The starting design was a 125-residue nanobody that sat against a helical face of its target, a DUF3347 domain-containing protein from Dysgonomonas, using all three complementarity-determining regions (CDRs) and part of its framework. All structures and binding outcomes described here were predicted by computation, and none was measured.

Target sequence: MKRLLILFVAVLGLGASSYAQNDYDVLWVLNNKSTFETVAEYVNATSNQKEYMRAIFYDSIEKLKSALIDNDKEAAEKALFFNLANVRSVLSEKQYRKYLTILNTTINDQQGKYMASK

Starting nanobody: EVQLVESGGGVVQPGGSLRLSCAASGFTIGDYIMYWYRQAAGIERELIASISESGLTTYVDSVKGRFTISRDNSENTMYLQMNSLRAEDTGLYYCAKLYYDWRRIRSTLDFDLYWGQGTLVTVSS

Predicted complex (target, then binder):
Amino acid sequence: MKRLLILFVAVLGLGASSYAQNDYDVLWVLNNKSTFETVAEYVNATSNQKEYMRAIFYDSIEKLKSALIDNDKEAAEKALFFNLANVRSVLSEKQYRKYLTILNTTINDQQGKYMASK
Amino acid sequence: EVQLVESGGGVVQPGGSLRLSCAASGFTIGDYIMYWYRQAAGIERELIASISESGLTTYVDSVKGRFTISRDNSENTMYLQMNSLRAEDTGLYYCAKLYYDWRRIRSTLDFDLYWGQGTLVTVSS
Repeated sequence: MKRLLILFVAVLGLGASSYAQNDYDVLWVLNNKSTFETVAEYVNATSNQKEYMRAIFYDSIEKLKSALIDNDKEAAEKALFFNLANVRSVLSEKQYRKYLTILNTTINDQQGKYMASK
Repeated sequence: EVQLVESGGGVVQPGGSLRLSCAASGFTIGDYIMYWYRQAAGIERELIASISESGLTTYVDSVKGRFTISRDNSENTMYLQMNSLRAEDTGLYYCAKLYYDWRRIRSTLDFDLYWGQGTLVTVSS
């Protein structure tokens, strides 16, 4: 179980950050209300779990904003991992695996769009 | 060393009130999302409230309007004010913070919670 989660996060963190894409930019996409609701539905979050997630996402995006103002890429990556770690505290193991899946898919889609636009 | 010490539990009648405390040492509580969990006999621990770094509070539906989470950063202490207590609120109450090392997370995804020892709340008629 942990090895599968490590593989998903390793792919999410290692492959995307080395060339011109930033994995932490997924936090902007998650800050969109429609996207948030889609993610919550996909992981089958309860209304209470969604409330906890909204609070976590608010703090995540504020950390990202602060990091980008300071031009601090490491702090921006920490904002993403802050999100991942705290969402783990809210979701069941099965829900969390789905969360990692949809985030990784979203990151890959955003990186594809970014590369196509350059 | 990180420690969390819960206190303030006791025996109360239905409709009564208690205020739980969570004294933290080894870290600054304002730098973390802090959580309250409870555990009734035969049930898994349940997340019941959180307070974010920015001060946003969240509650499970069964305690909304009755429980209030707060913190005092100058005393490095978090609180849970519990009003209108019910028999189903009986259980062991824990405060928690997330433990992770950012460098280790990139290789292991090892997220865990530091827990206090818990404080027992008994609501009995």

Residues are numbered sequentially along each chain, without an antibody numbering scheme. The binder's CDR2 and neighboring framework lay along the target from Asn48 to Lys63, with several residues gathered around target Tyr52. CDR1 met target Asn86 and its neighbors, while CDR3 covered target Phe81 and Ala85. Each mutant was compared with the best design up to that point, called the parent.

## S107F

The CDR3 mutation S107F gave a poorer predicted binder than the starting design. Binder Ser107 had made no consistent contact with the target, and with phenylalanine there the nanobody could not be placed reliably. The large ring may have lacked room or disturbed the loop, but the contacts did not establish a cause.

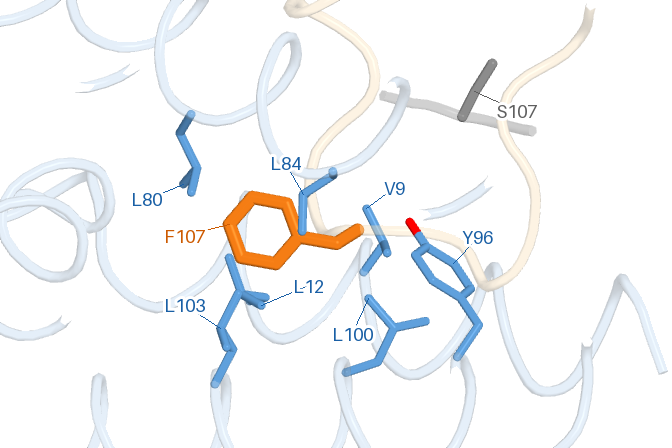
S107F is laid onto the parent's pose near target Leu84, Tyr96 and Leu100, with the old side chain gray, the new one orange and target residues blue. Each close-up shows one of several predicted models, with close polar atoms joined by dashes; a bond that most other predictions lack is treated as absent in the text.

## E53S

In CDR2, E53S left predicted affinity about the same and was not kept. Binder Glu53 had formed a salt bridge with target Lys63, rested against Phe82 and made a backbone hydrogen bond to Asp59. Serine retained the backbone bond and traded the other contacts for another hydrogen bond to target Asp59. Binder Ser54 also gained a backbone bond to that aspartate, while binder Tyr37 lost its bond to target Ser89. Gains and losses apparently balanced.

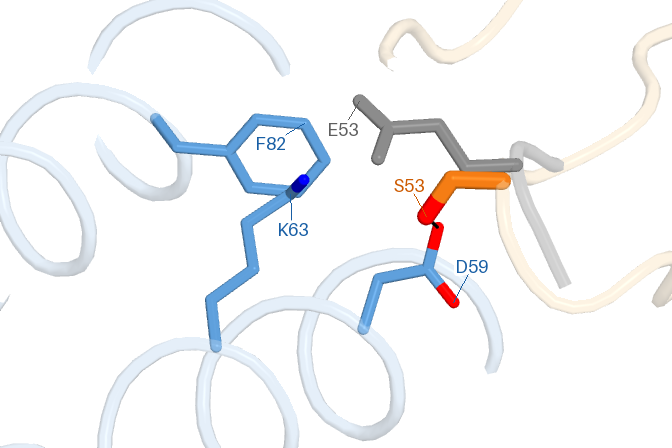
E53S is shown with target Asp59, Lys63 and Phe82.

## T58I

The T58I mutant scored level with the parent, which was retained. In CDR2, binder Thr58 had lain against target Glu51 and Tyr52. Isoleucine, larger and without a hydroxyl, touched target Tyr52, Ser89 and Val90 in a different binding pose. This alternative arrangement brought no predicted advantage.

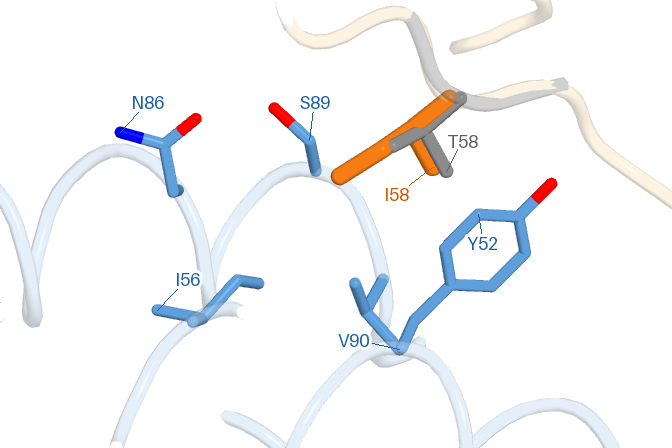
T58I is shown near target Tyr52, Ser89 and Val90, with the parent laid onto the new pose.

## S50G

Predicted affinity fell with S50G. Binder Ser50, in CDR2, had sat against the ring of target Tyr52, and the glycine mutant had no dependable pose. Glycine removes the side chain and loosens the backbone, so either lost packing or a less stable strand could have been responsible.

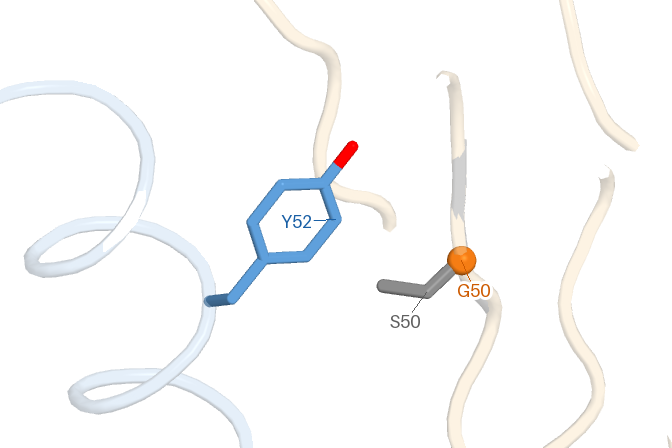
S50G is laid onto the parent's pose beside target Tyr52.

## E53R

The charge reversal E53R was expected to reduce affinity. Where binder Glu53 had paired with target Lys63, arginine would bring two positive charges together, and the modelled complex became uncertain. Since serine had been tolerated here, repulsion or added bulk was a likelier explanation than loss of the salt bridge alone.

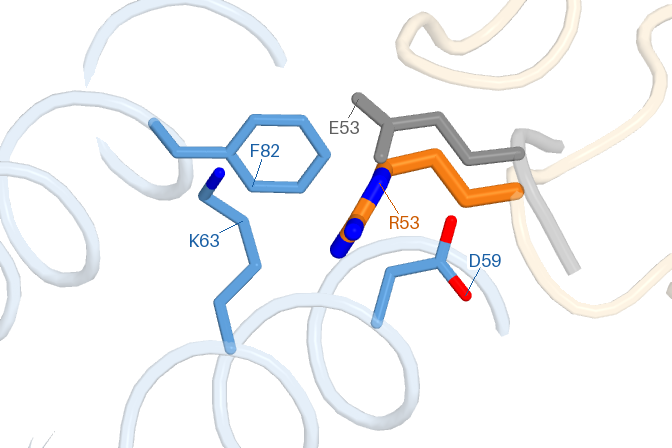
E53R is shown with target Asp59, Lys63 and Phe82.

## Y35L

The CDR1 mutation Y35L made little difference to predicted binding and was not adopted. Binder Tyr35 had hydrogen-bonded to target Asn86 and leaned on Ser89; leucine kept only the latter contact. As the pose shifted, binder Ile33 exchanged target Ile56 and Phe82 for Ala85, and binder Tyr37 lost its bond to target Ser89. New contacts may have compensated, since binder Ser50 now hydrogen-bonded to target Ser89 and binder Thr58 reached target Val90.

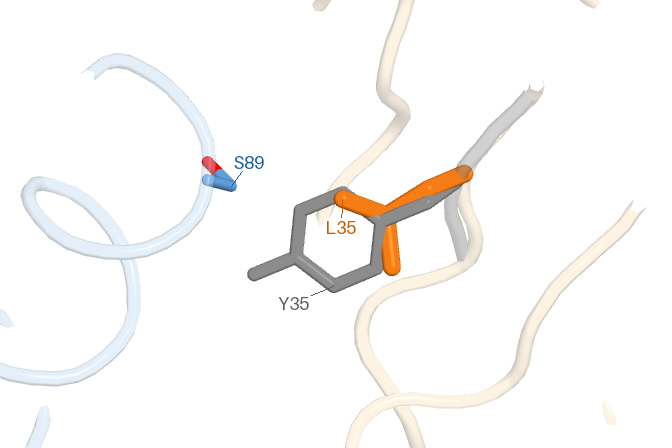
Y35L is shown beside target Ser89, with the parent laid onto the new pose.

## L56I

With L56I, predicted binding was stronger, and this mutant became the parent. Leucine and isoleucine at this CDR2 position both lay against target Ala55 and Tyr58. Nearby, binder Ser54 gained a backbone hydrogen bond to target Asp59, although binder Tyr35 and Tyr37 lost their contacts with target Ser89. Isoleucine branches closer to the backbone than leucine does, which may have steadied the loop while preserving its hydrophobic contact.

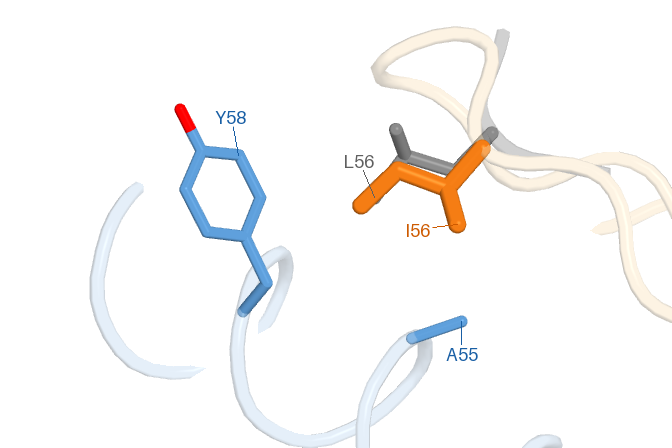
L56I is shown with target Ala55 and Tyr58.

## I56S

At the same position, I56S scored below the new parent. Serine made no lasting contact where isoleucine had covered target Ala55 and Tyr58, and the nanobody adopted a different pose. A methyl group and an aromatic ring offer a largely nonpolar surface, which a small polar side chain probably could not cover. Isoleucine was retained.

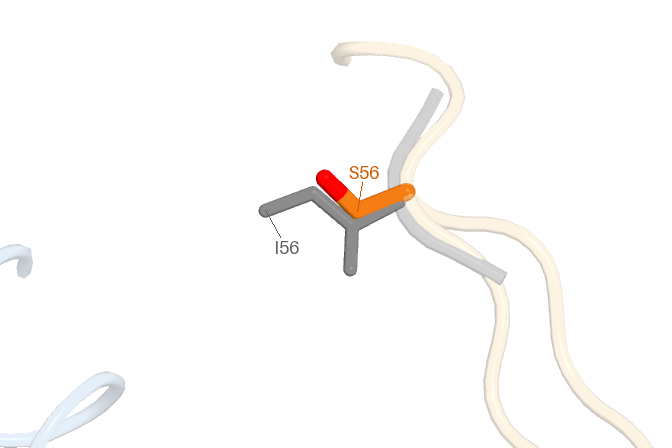
I56S is shown with the parent laid onto the new pose and no target residue close enough to draw.

## L98V

Predicted affinity rose sharply with the CDR3 mutation L98V, which joined L56I in the parent. Valine touched target Ala85 and Asn86 just as leucine had, and the only contact change elsewhere was that binder Glu53 left target Phe82. These contacts did not explain so large a gain. One possibility was that valine, shorter by a carbon, fitted against the helix with less strain.

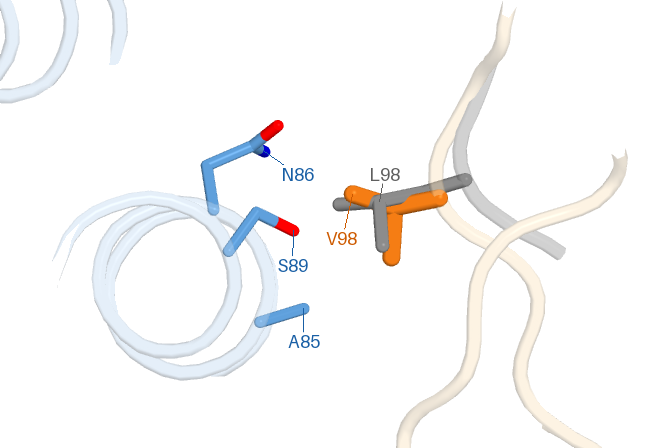
L98V is shown with target Ala85, Asn86 and Ser89.

## I105S

The I105S mutant was a better predicted binder, and the mutation was carried forward with L56I and L98V. Binder Ile105 had rested on target Phe81, which serine only grazed. Farther along CDR3, however, binder Leu109 gained a backbone hydrogen bond to target Tyr96, and binder Asp110 formed a salt bridge with target Arg88. Giving up a hydrophobic contact seemed to let the rest of the loop settle more favorably.

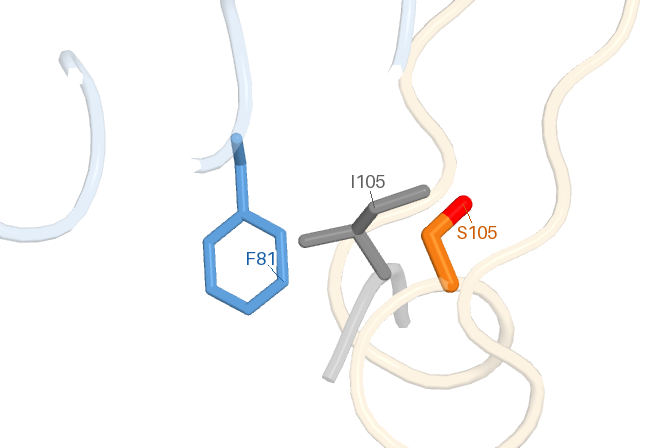
I105S is shown beside target Phe81.

## S52D

Predicted binding was far weaker after S52D. Binder Ser52, in CDR2, had only brushed target Ala55 and Asp59, and aspartate placed a negative charge close to the latter. Binder Glu53 and Ser54 each lost a hydrogen bond to target Asp59, and the serine also left target Tyr58. Repulsion probably displaced the loop, at a cost that a new contact between binder Val60 and target Asn48 did not repay.

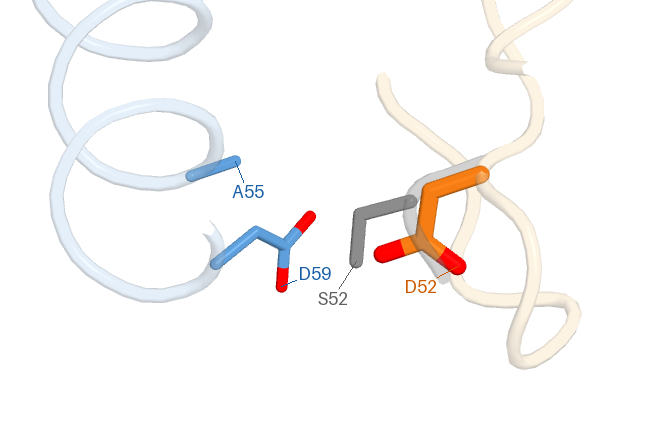
S52D is shown with target Ala55 and Asp59.

## S52L

The S52L mutant scored far below the parent. Leucine pressed against target Ala55 and Asp59 more fully than serine had, but the surrounding contacts suffered. Binder Glu53 lost its backbone bond to target Asp59, binder Ser54 left target Tyr58, and binder Ile33 left target Ile56. The larger side chain apparently acted as a wedge, suggesting that size mattered here even without a charge.

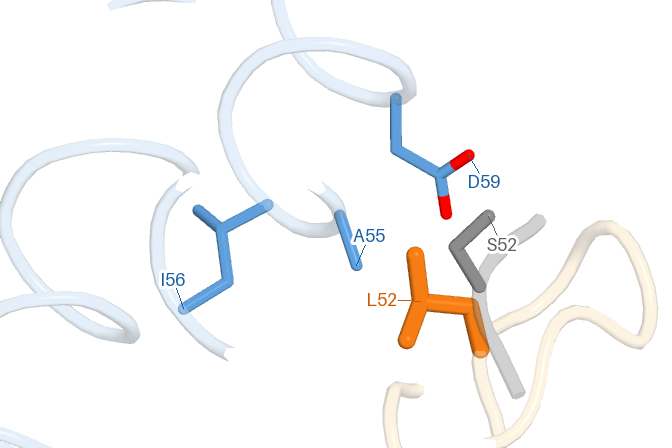
S52L is shown with target Ala55, Ile56 and Asp59.

## S52A

Predicted affinity was essentially unchanged by S52A, so the parent kept its serine. Alanine made the same glancing approach to target Ala55 and Asp59, and neighboring contacts held. Together, the substitutions at binder position 52 suggested that the hydroxyl was dispensable, provided that the side chain stayed small and uncharged.

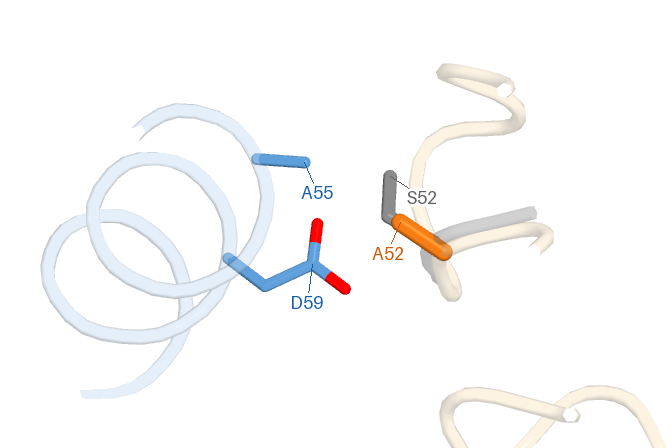
S52A is shown with target Ala55 and Asp59.

## I33L

In CDR1, I33L produced a poorer predicted binder. Binder Ile33 had spanned target Ile56, Phe82 and Asn86, whereas leucine missed the asparagine. The CDR3 links from binder Leu109 and Asp110 to target Tyr96 and Arg88 also disappeared. Because the two side chains are isomers, the difference probably lay in shape, with a local change in fit felt across the interface.

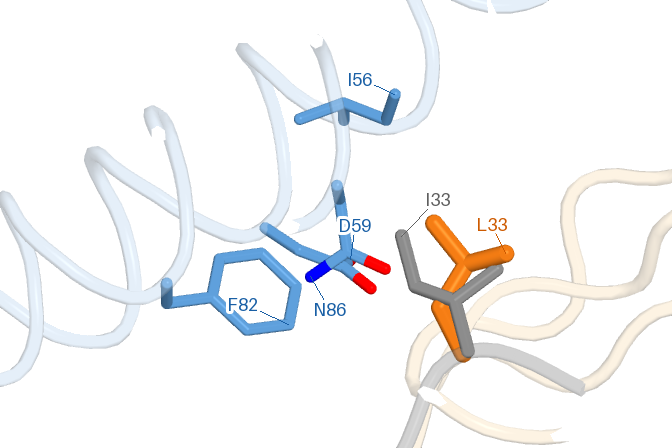
I33L is shown with target Ile56, Asp59, Phe82 and Asn86.

## T58V

The T58V mutant scored about the same as the parent and did not replace it. Valine, which resembles threonine with a methyl in place of the hydroxyl, kept the contacts with target Glu51 and Tyr52. Binder Asp61 lost a backbone hydrogen bond to target Asn48 without evident net cost. As with T58I, the hydroxyl appeared unnecessary.

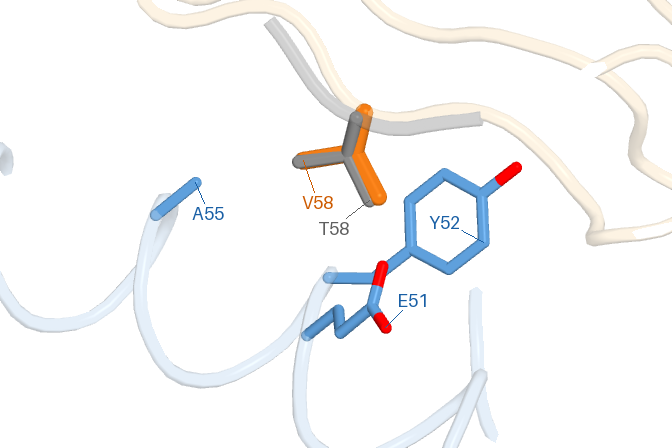
T58V is shown with target Glu51, Tyr52 and Ala55.

## Y35G

The mutation Y35G was expected to reduce affinity greatly. In this parent, binder Tyr35 hydrogen-bonded to target Asn86 and lay against Ser89; without its side chain, no reliable pose emerged. Leucine had been tolerated in the starting design despite lacking that bond, so lost bulk or added backbone flexibility was the more plausible cause.

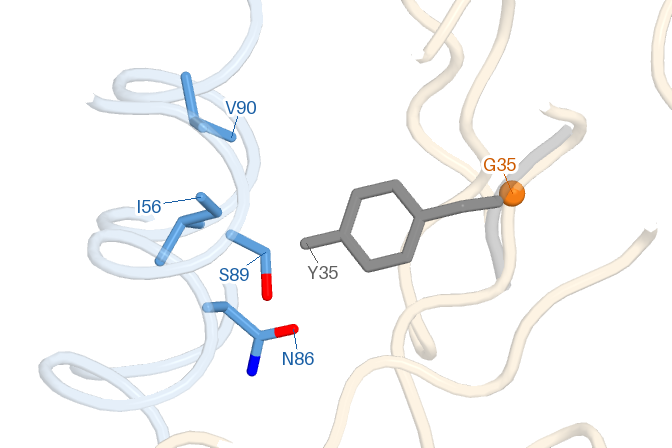
Y35G is laid onto the parent's pose near target Ile56, Asn86, Ser89 and Val90.

## Y59W

Predicted binding weakened with the CDR2 mutation Y59W, and the parent was retained. Binder Tyr59 had made a backbone hydrogen bond to target Asn48, whereas tryptophan only skimmed target Asn48 and Tyr52. Binder Val60 also lost its backbone bond to target Tyr52, and binder Lys64 its salt bridge to target Glu51. Accommodating the larger ring may have moved this whole segment out of register.

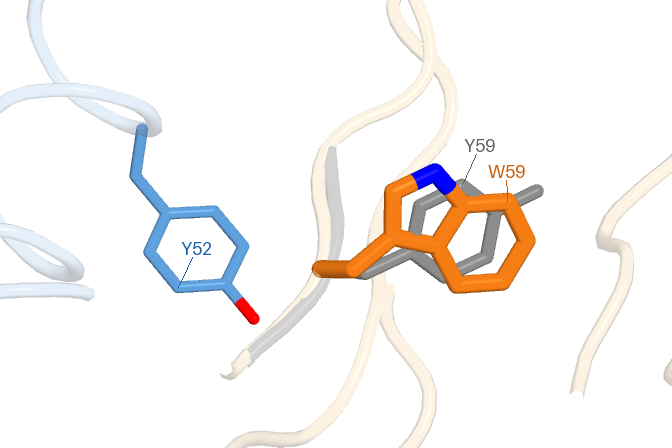
Y59W is shown beside target Tyr52, with the parent laid onto the new pose.

## The final design and the target's preferences

The best design in the series carried L56I, L98V and I105S. It was a far better predicted binder than the starting nanobody, and its interface was modelled with confidence.

Final nanobody: EVQLVESGGGVVQPGGSLRLSCAASGFTIGDYIMYWYRQAAGIERELIASISESGITTYVDSVKGRFTISRDNSENTMYLQMNSLRAEDTGLYYCAKVYYDWRRSRSTLDFDLYWGQGTLVTVSS

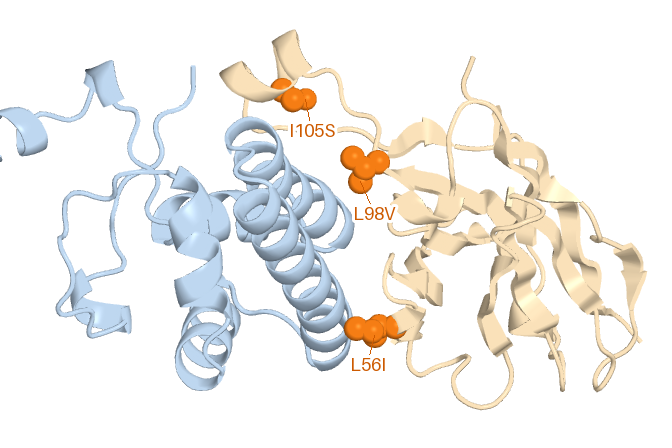
The final complex is shown with the target pale blue, the binder pale orange and the side chains that differ from the start as orange spheres.

Against this target, the predictions favored hydrophobic side chains of particular shapes. Binder Val98 suited target Ala85 and Asn86, binder Ile56 suited target Ala55 and Tyr58, and binder Ile33 bridged target Ile56, Phe82 and Asn86. At each position, a residue branched next to the backbone scored above leucine. Binder position 35 appeared to need bulk, supplied by tyrosine or, in the starting design, leucine.

Elsewhere the predictions favored small residues that seemed to leave room for polar contacts. Serine or alanine at binder position 52 preserved the bonds from binder Glu53 and Ser54 to target Asp59. Binder Ser105 accompanied the links from Leu109 and Asp110 to target Tyr96 and Arg88, while binder Trp102, Arg106, Leu109 and Phe111 covered target Phe81. The framework and the edges of CDR2 held target Asn48 and Tyr52, largely through backbone hydrogen bonds. There was some latitude at binder position 53, which accepted serine, and at 58, which accepted valine or, in a different pose, isoleucine.

The binder substitutions that the predictions disfavored most were aspartate or leucine at 52 and glycine at 35. They also argued against glycine at 50, arginine at 53, serine at 56, tryptophan at 59 and phenylalanine at 107. Overall, they favored side chains that fitted the helical surface closely while leaving their neighbors' hydrogen bonds and salt bridges within reach.